# Design review: nanobody variants against SoxY

The target is the thiosulfate oxidation carrier protein SoxY from Hyphomicrobium.

Target sequence: MLDRRTFLLHASAAAALMVLLDGVRAEAAAEESAEFKASLEALLGKATPQEAGLMLDLPESVDNGDYVPVALAVDSSMTPESYVEAVHLLSTANPRAAVATFRFTLLSGKARVTSRMRLAKTQDVVAIAELSDGRILMTRRKVDVKVGGCGI

Starting nanobody, numbered sequentially rather than by an antibody scheme: QVQLQESGGGLVQPGGSLRLSCAASGFTFEDYFMSWVRQAPGEGREWVSFIFPITGSKRYADSVKGRFTIARDNVKNTLYLLMDSLKSDDTAVYYCAKLADSYDEDDYDYWGQGTQVTVSS

A model of the two together, with the target as the first chain:
Amino acid sequence: MLDRRTFLLHASAAAALMVLLDGVRAEAAAEESAEFKASLEALLGKATPQEAGLMLDLPESVDNGDYVPVALAVDSSMTPESYVEAVHLLSTANPRAAVATFRFTLLSGKARVTSRMRLAKTQDVVAIAELSDGRILMTRRKVDVKVGGCGI
Amino acid sequence: QVQLQESGGGLVQPGGSLRLSCAASGFTFEDYFMSWVRQAPGEGREWVSFIFPITGSKRYADSVKGRFTIARDNVKNTLYLLMDSLKSDDTAVYYCAKLADSYDEDDYDYWGQGTQVTVSS
């Protein structure tokens, strides 16, 4: 006599729980690696980075971490008085923290890049721009990764 | 070949609104930074706004921030500029642009023919 009522109650509770868990389950970023922390410290030194002026464009989620699109731009006039020397991309949890470095000269004329990267797991990507006037710009974005890249 | 065709310009009173469109073809639209650039009479070209290829993150010149909105439709290969609270200083020819990547020496900026926006009473 209880099996149909008990079944409906269990099925309803399990279904509601599964929907709630699915609806609130965002995958947490992996812990920051020691290599990332060392790389970040080496790039920043004692500087306090500014957030404004560096934009990092990354998808919120990717199915395949082997092919993560990335775009970046730096707000700079690219003049002798002030230009972008480099932008570094760091991963917080890949086996190698340093993903890429894009170096610019005044001949570049602009600081816009579209590229690809590999992400081993859900983590942050950190961009750091070095300006010729000594400013350091920094921004970061989390990317959810369903199937990790970086292969073997 | 890259083709960019702007439309939606016209005459409007101060405080008015317009929506510009740019139909794009000849390239993989979703892969590129896209931009609006304007040129007032007797002036050089001034960038207005650009939009990122991946998530559509947006940037604006200070002169239009809060009044203009850039948007892209990657299904229709169309770039938009929604202009509100128009001022006489916004009078210009507006160009759609496909922006080059700094790390591709063979990539160049491309512009359309432009659409005239005139703001006057």
């Amino acid at each position: 006599m209880l099996d149909r009522r008990t079944f409906l109650l269990h099925a309803s509770a399990a279904a509601a729980l599964m929907v709630l868990l699915d609806g609130v389950r965002a995958e947490a970023a992996a812990e920051e690696s020691a290599e990332f922390k060392a790389s970040l410290e080496a790039l920043l030194g004692k500087a306090t980075p500014q957030e404004a002026g560096l934009m990092l464009d990354l998808p919120e989620s990717v199915d395949n971490g082997d092919y993560v699109p990335v775009a970046l731009a730096v707000d700079s006039s690219m003049t002798p008085e002030s230009y972008v020397e480099a932008v570094h991309l760091l991963s917080t949890a890949n086996p190698r923290a340093a993903v890429a470095t894009f170096r610019f000269t005044l001949l570049s004329g602009k600081a816009r890049v579209t590229s690809r990267m590999r992400l081993a797991k859900t983590q942050d990507v950190v961009a750091i721009a070095e300006l010729s006037d000594g400013r350091i710009l920094m921004t970061r974005r989390k990317v959810d990764v369903k199937v990790g890249g970086c292969g073997i | 070949q890259v083709q960019l065709q702007e439309s939606g310009g016209g005459l409007v009173q101060p405080g008015g609104s317009l929506r510009l469109s740019c139909a794009a073809s000849g390239f993989t639209f979703e892969d590129y930074f896209m931009s609006w650039v304007r040129q007032a009479p007797g002036e050089g070209r001034e960038w207005v706004s650009f939009i990122f290829p991946i998530t559509g993150s947006k940037r604006y010149a200070d002169s239009v921030k809060g009044r203009f909105t850039i948007a892209r439709d990657n299904v229709k290969n169309t770039l938009y500029l929604l202009m509100d609270s128009l001022k006489s200083d916004d009078t210009a020819v507006y160009y759609c642009a496909k922006l080059a990547d700094s790390y591709d020496e063979d990539d160049y900026d491309y512009w359309g023919q432009g659409t005239q926006v005139t703001v006057s009473s």

All structures and binding effects described here are computed predictions, with no laboratory measurement behind them.

## Step 1: F33R and F52W

The starting nanobody is the first template. Its F33, in CDR1, rests against target A71 and R112, while F52, in CDR2, covers target M55, D57 and A71 through A73. With F33R and F52W together, predicted binding is greatly reduced.

The variant cannot be placed reliably on SoxY. Arginine may be repelled by target R112, and tryptophan may be too bulky, but their effects cannot be separated.

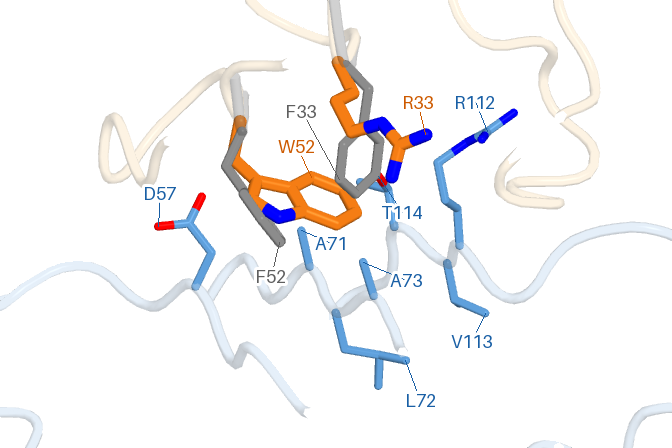
F33R and F52W overlaid on the template's pose near target D57, A71 and R112, with old side chains in gray, new ones in orange and target residues in blue. Throughout, dashed lines are the polar contacts of just the one model drawn; the text goes by what most predictions agree on, which may be fewer bonds.

## Step 2: F52L

F52L alone replaces the ring over target M55, D57 and A71 through A73 with a smaller, branched side chain. Predicted binding is sharply reduced, and the template stays.

No dependable pose emerges, which suggests that this template needs the ring's broad coverage.

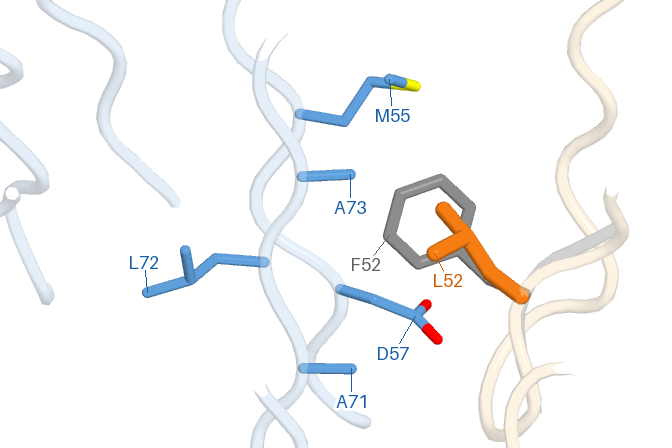
F52L beside target M55, D57, A71, L72 and A73.

## Step 3: Y108R

Y108R puts a positive charge in CDR3, where the tyrosine has no lasting contact with SoxY. Predicted binding is improved, and the variant becomes the template.

The arginine does not engage the target either. Binder L99 gains contact with target K110 and V113, while binder I54 loses target A71. Binder D101 now leans against target T114, giving up its hydrogen bond there and its contact with target V113. The benefit may come indirectly through the shape of CDR3, but these mixed changes do not explain it.

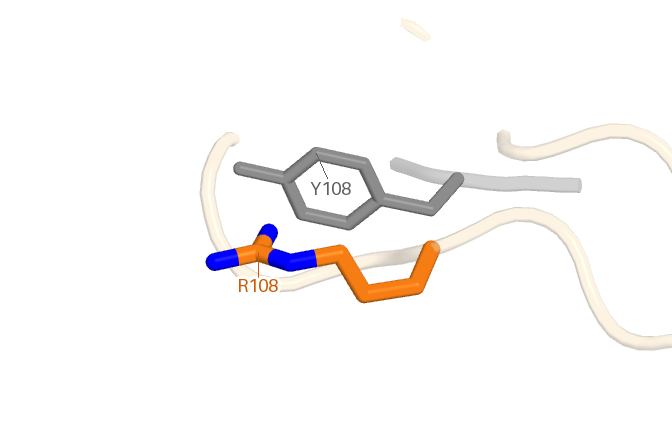
Y108R with the old binder overlaid on the new pose and no target residue near enough to draw.

## Step 4: K58G and A100G

K58G removes a CDR2 side chain with no persistent target contact, and A100G removes the methyl from a CDR3 residue that grazes target T114. The pair improves predicted binding, and both mutations join the template.

G58 stays out of contact, while the G100 backbone hydrogen-bonds to target R112. The pose shifts: the binder's D31 backbone bonds to target T114, binder F33 reaches target A73, and binder F50 moves from target A73 and R112 to M55. Binder F52 leaves target A71. Glycine may let CDR3 approach more closely, although neither mutation is tested alone.

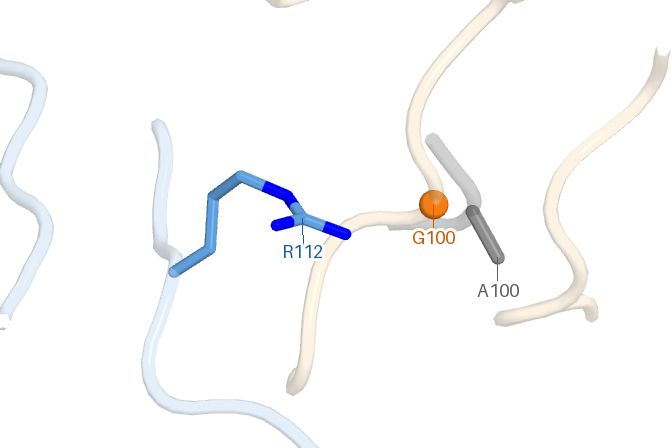
A100G beside target R112, with the old binder overlaid on the new pose.

## Step 5: S102V

S102V alters a CDR3 serine that touches target F104 and hydrogen-bonds to the backbone of target K110 and R112. Predicted binding is reduced, so serine stays.

Valine contacts target F104 and S108, but the hydrogen bonds disappear. Nonpolar contact probably cannot replace a hydroxyl that satisfies exposed backbone groups.

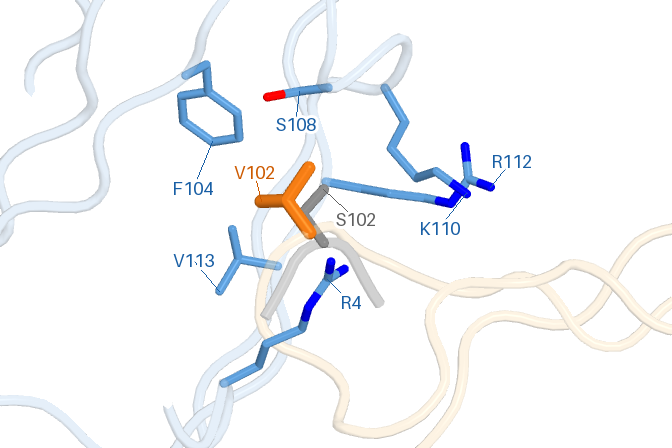
S102V among target F104, S108, K110 and R112, with the old binder overlaid on the new pose.

## Step 6: R59Y and E105D

R59Y changes a CDR2 arginine lying against target M55, and E105D shortens a CDR3 glutamate with no regular partner on SoxY. Together they leave predicted binding greatly reduced, and neither is kept.

The modelled complex is too uncertain to show new contacts or to assign the loss to either mutation.

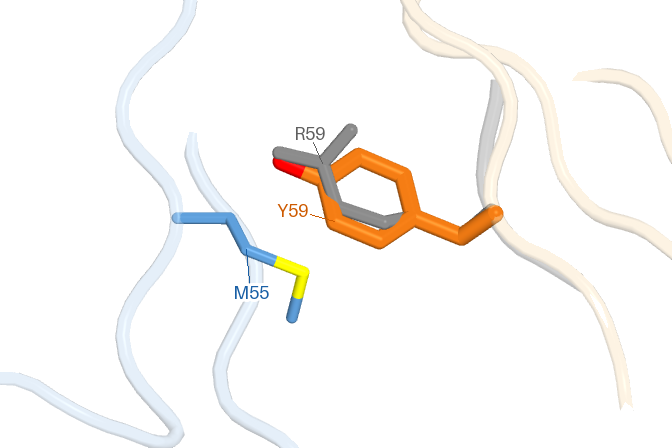
R59Y near target M55, with the double mutant overlaid on the template's pose.

## Step 7: R59Y

R59Y now replaces the arginine beside target M55 while binder E105 stays in place. Again, predicted binding is strongly reduced.

The pose remains unresolved, so R59Y is enough to cause such a loss. A rigid ring may fit poorly where a flexible chain lies, or the positive charge may matter.

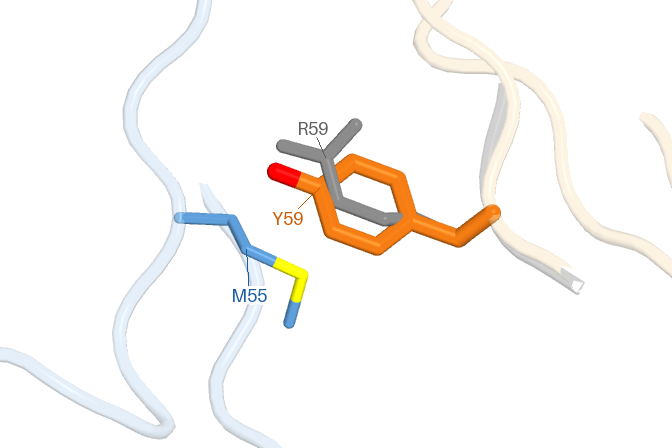
R59Y alone near target M55, overlaid on the template's pose.

## Step 8: L99Y

L99Y enlarges a CDR3 leucine that sits against target R112. The result is a large reduction in predicted binding, and leucine is retained.

Tyrosine still touches target R112, but binder G100 loses its hydrogen bond to that residue. Contacts from binder F50 to target M55 and from binder I54 to target A71 also go, though others form. The larger ring probably disturbs the fit of its neighbours.

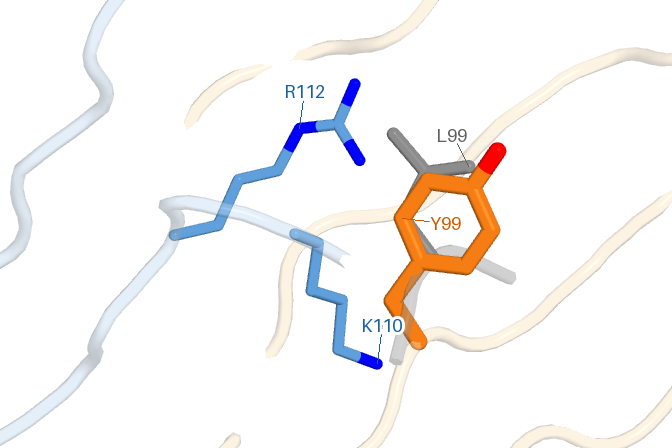
L99Y next to target K110 and R112.

## Step 9: G100Y

G100Y adds an aromatic side chain where the CDR3 backbone bonds to target R112. Predicted binding is heavily reduced, and the template keeps glycine.

Tyrosine only brushes target T114, and the backbone bond is lost. The pose shifts, undoing several features of step 4, including the bond from binder D31 to target T114. This position seems to need a very small or flexible residue.

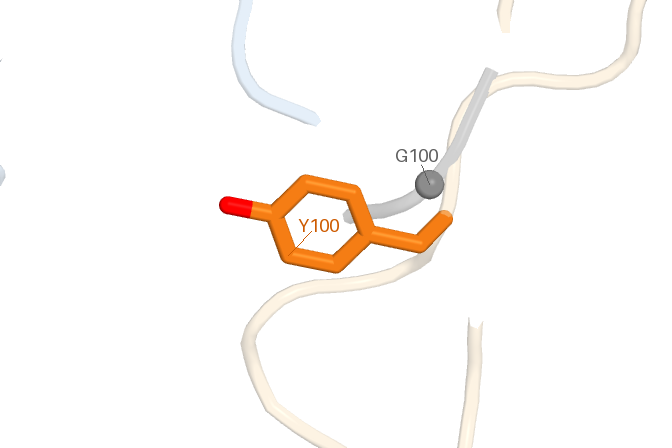
G100Y with the old binder overlaid on the new pose and no target residue within drawing range.

## Step 10: E30K

E30K reverses the charge of a CDR1 residue that has no sustained contact with SoxY. Predicted binding is essentially unchanged, and the mutation is not carried forward.

Lysine finds no stable partner either, which probably explains the indifference to charge.

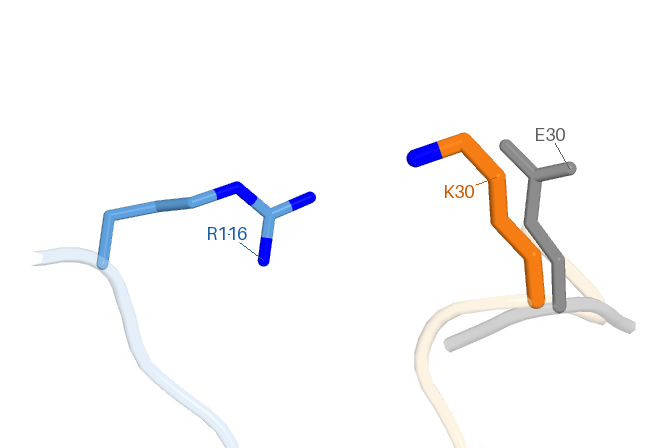
E30K with target R116.

## Step 11: T55S

T55S removes a methyl from a CDR2 threonine that presses against target D57 and hydrogen-bonds to it through both backbone and side chain. This reduces predicted binding, so threonine remains.

Serine preserves the hydrogen bonds but loses the packing, and binder F50 loses target M55. The methyl likely adds a close fit and helps orient the hydroxyl.

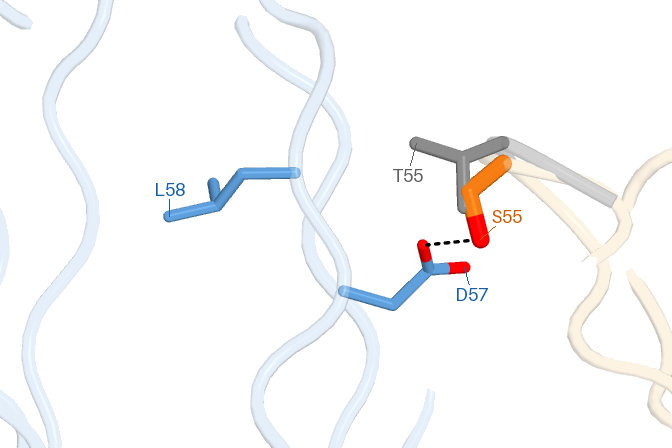
T55S beside target D57 and L58.

## Step 12: D101S

D101S neutralizes a CDR3 aspartate that touches target V113 and bonds to the backbone of target T114. Predicted binding stays about the same, and the template keeps aspartate.

Serine maintains the hydrogen bond, although it and binder Y103 lose contact with target V113. A small polar group appears sufficient here, with or without charge.

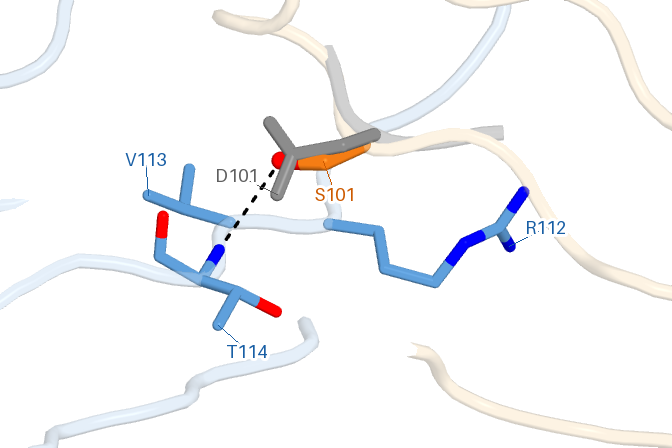
D101S alongside target R112, V113 and T114.

## Step 13: F52L

F52L is applied to a template that now carries Y108R, K58G and A100G, in which the CDR2 ring touches target M55 and D57. Predicted binding is improved, making this variant the new template.

Leucine contacts only target D57, so the contacts do not explain the gain. The contrast with step 2 may reflect the shifted pose: the ring no longer covers target A71 through A73, so there is less to lose by shrinking it.

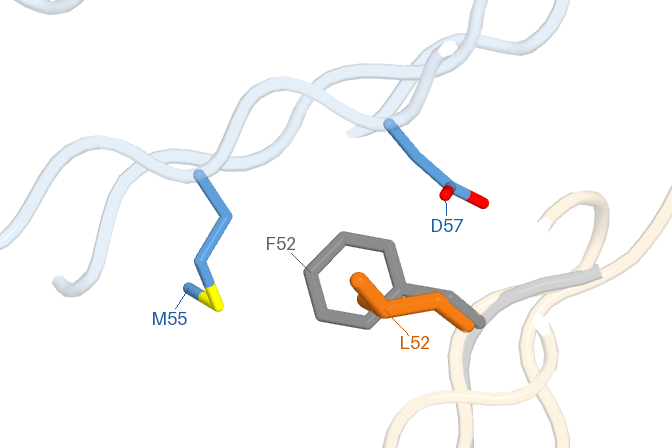
F52L beside target M55 and D57.

## Step 14: I54M

I54M changes a CDR2 isoleucine nestled among target D57, P59, P69, V70 and A71, with its backbone bonded to D57. Predicted binding is greatly reduced, and isoleucine stays.

Methionine keeps that bond and touches target D57, L58 and P59, but loses P69 through A71. The pose shifts, breaking the backbone bonds made by binder D31 and G100. Isoleucine's branched shape probably fills this hydrophobic patch better than a linear chain.

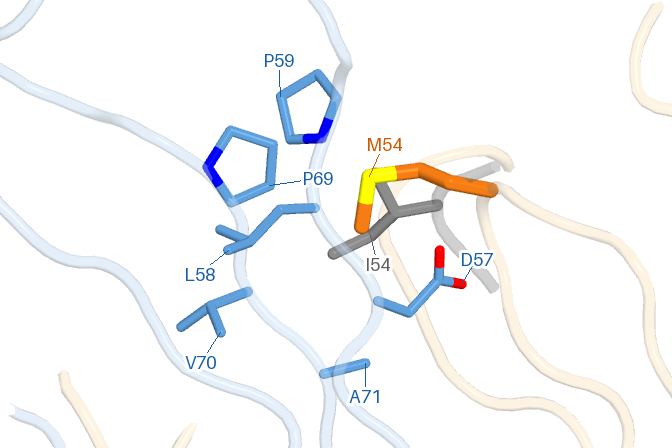
I54M among target D57 through P59 and P69 through A71.

## Step 15: L52G

L52G deletes the CDR2 side chain resting on target D57. A steep reduction in predicted binding follows, and the template keeps leucine.

Glycine scarcely reaches target M55 and D57, while binder F33 and R59 gain contact with M55. The position likely still needs some bulk, and glycine may also loosen the loop.

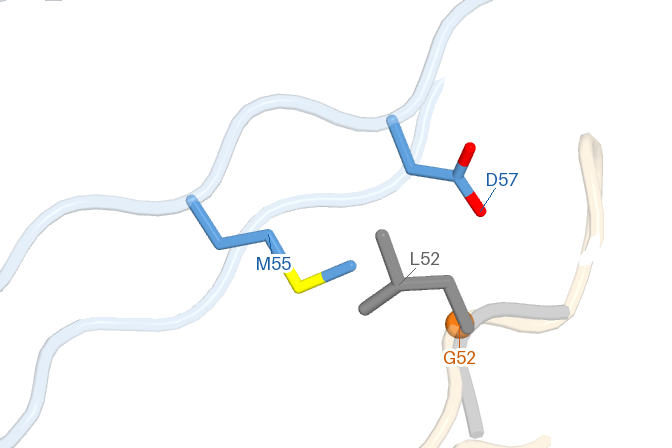
L52G near target M55 and D57.

## Step 16: Y103V

Y103V shrinks a CDR3 tyrosine that lies against target F102, F104 and V113 and bonds to the backbone of target R103. Predicted binding is reduced, so tyrosine is kept.

Valine retains target F102 and V113 but loses F104 and the hydrogen bond, presumably because it lacks both the reach and the hydroxyl.

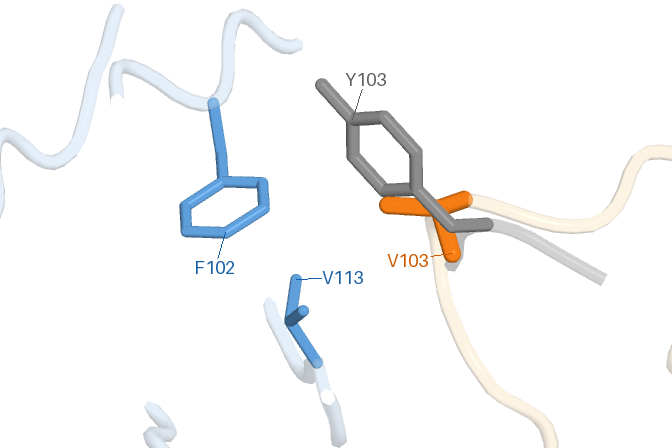
Y103V near target F102 and V113, with the old binder overlaid on the new pose.

## Final design: F52L, K58G, A100G and Y108R

The step 13 variant ranks highest. Its predicted binding is greatly improved over the start, and its interface is modelled with confidence.

Final sequence: QVQLQESGGGLVQPGGSLRLSCAASGFTFEDYFMSWVRQAPGEGREWVSFILPITGSGRYADSVKGRFTIARDNVKNTLYLLMDSLKSDDTAVYYCAKLGDSYDEDDRDYWGQGTQVTVSS

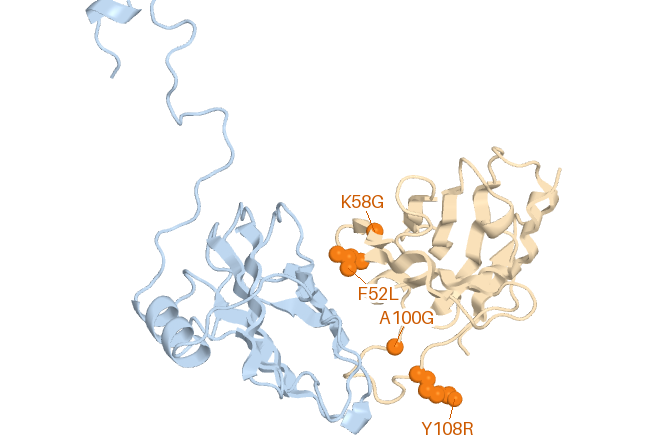
The final complex, with SoxY in pale blue, the nanobody in pale orange and side chains that differ from the start as orange spheres.

## What SoxY wants from a binder

In CDR2, the predictions favor a close fit around target D57 and the neighbouring hydrophobic patch. That means branched isoleucine at binder position 54, threonine at 55 and a hydrophobic side chain at 52, where leucine is preferred only in the later template. Binder F33 and F50 add aromatic contact over target A71 through A73 and M55, respectively.

In CDR3, they favor hydrogen bonds along target K110 through T114, made by glycine at binder position 100, a small polar residue at 101 and serine at 102. Binder L99 and a salt bridge from binder D109 hold target R112, while binder Y103 meets the target's phenylalanines. Arginine is favored at binder position 108 despite making no direct contact.

The predictions argue against tyrosine at binder positions 59, 99 and 100, methionine at 54 and glycine at 52. Serine at 55 and valine at 102 or 103 cost less, but are also best avoided.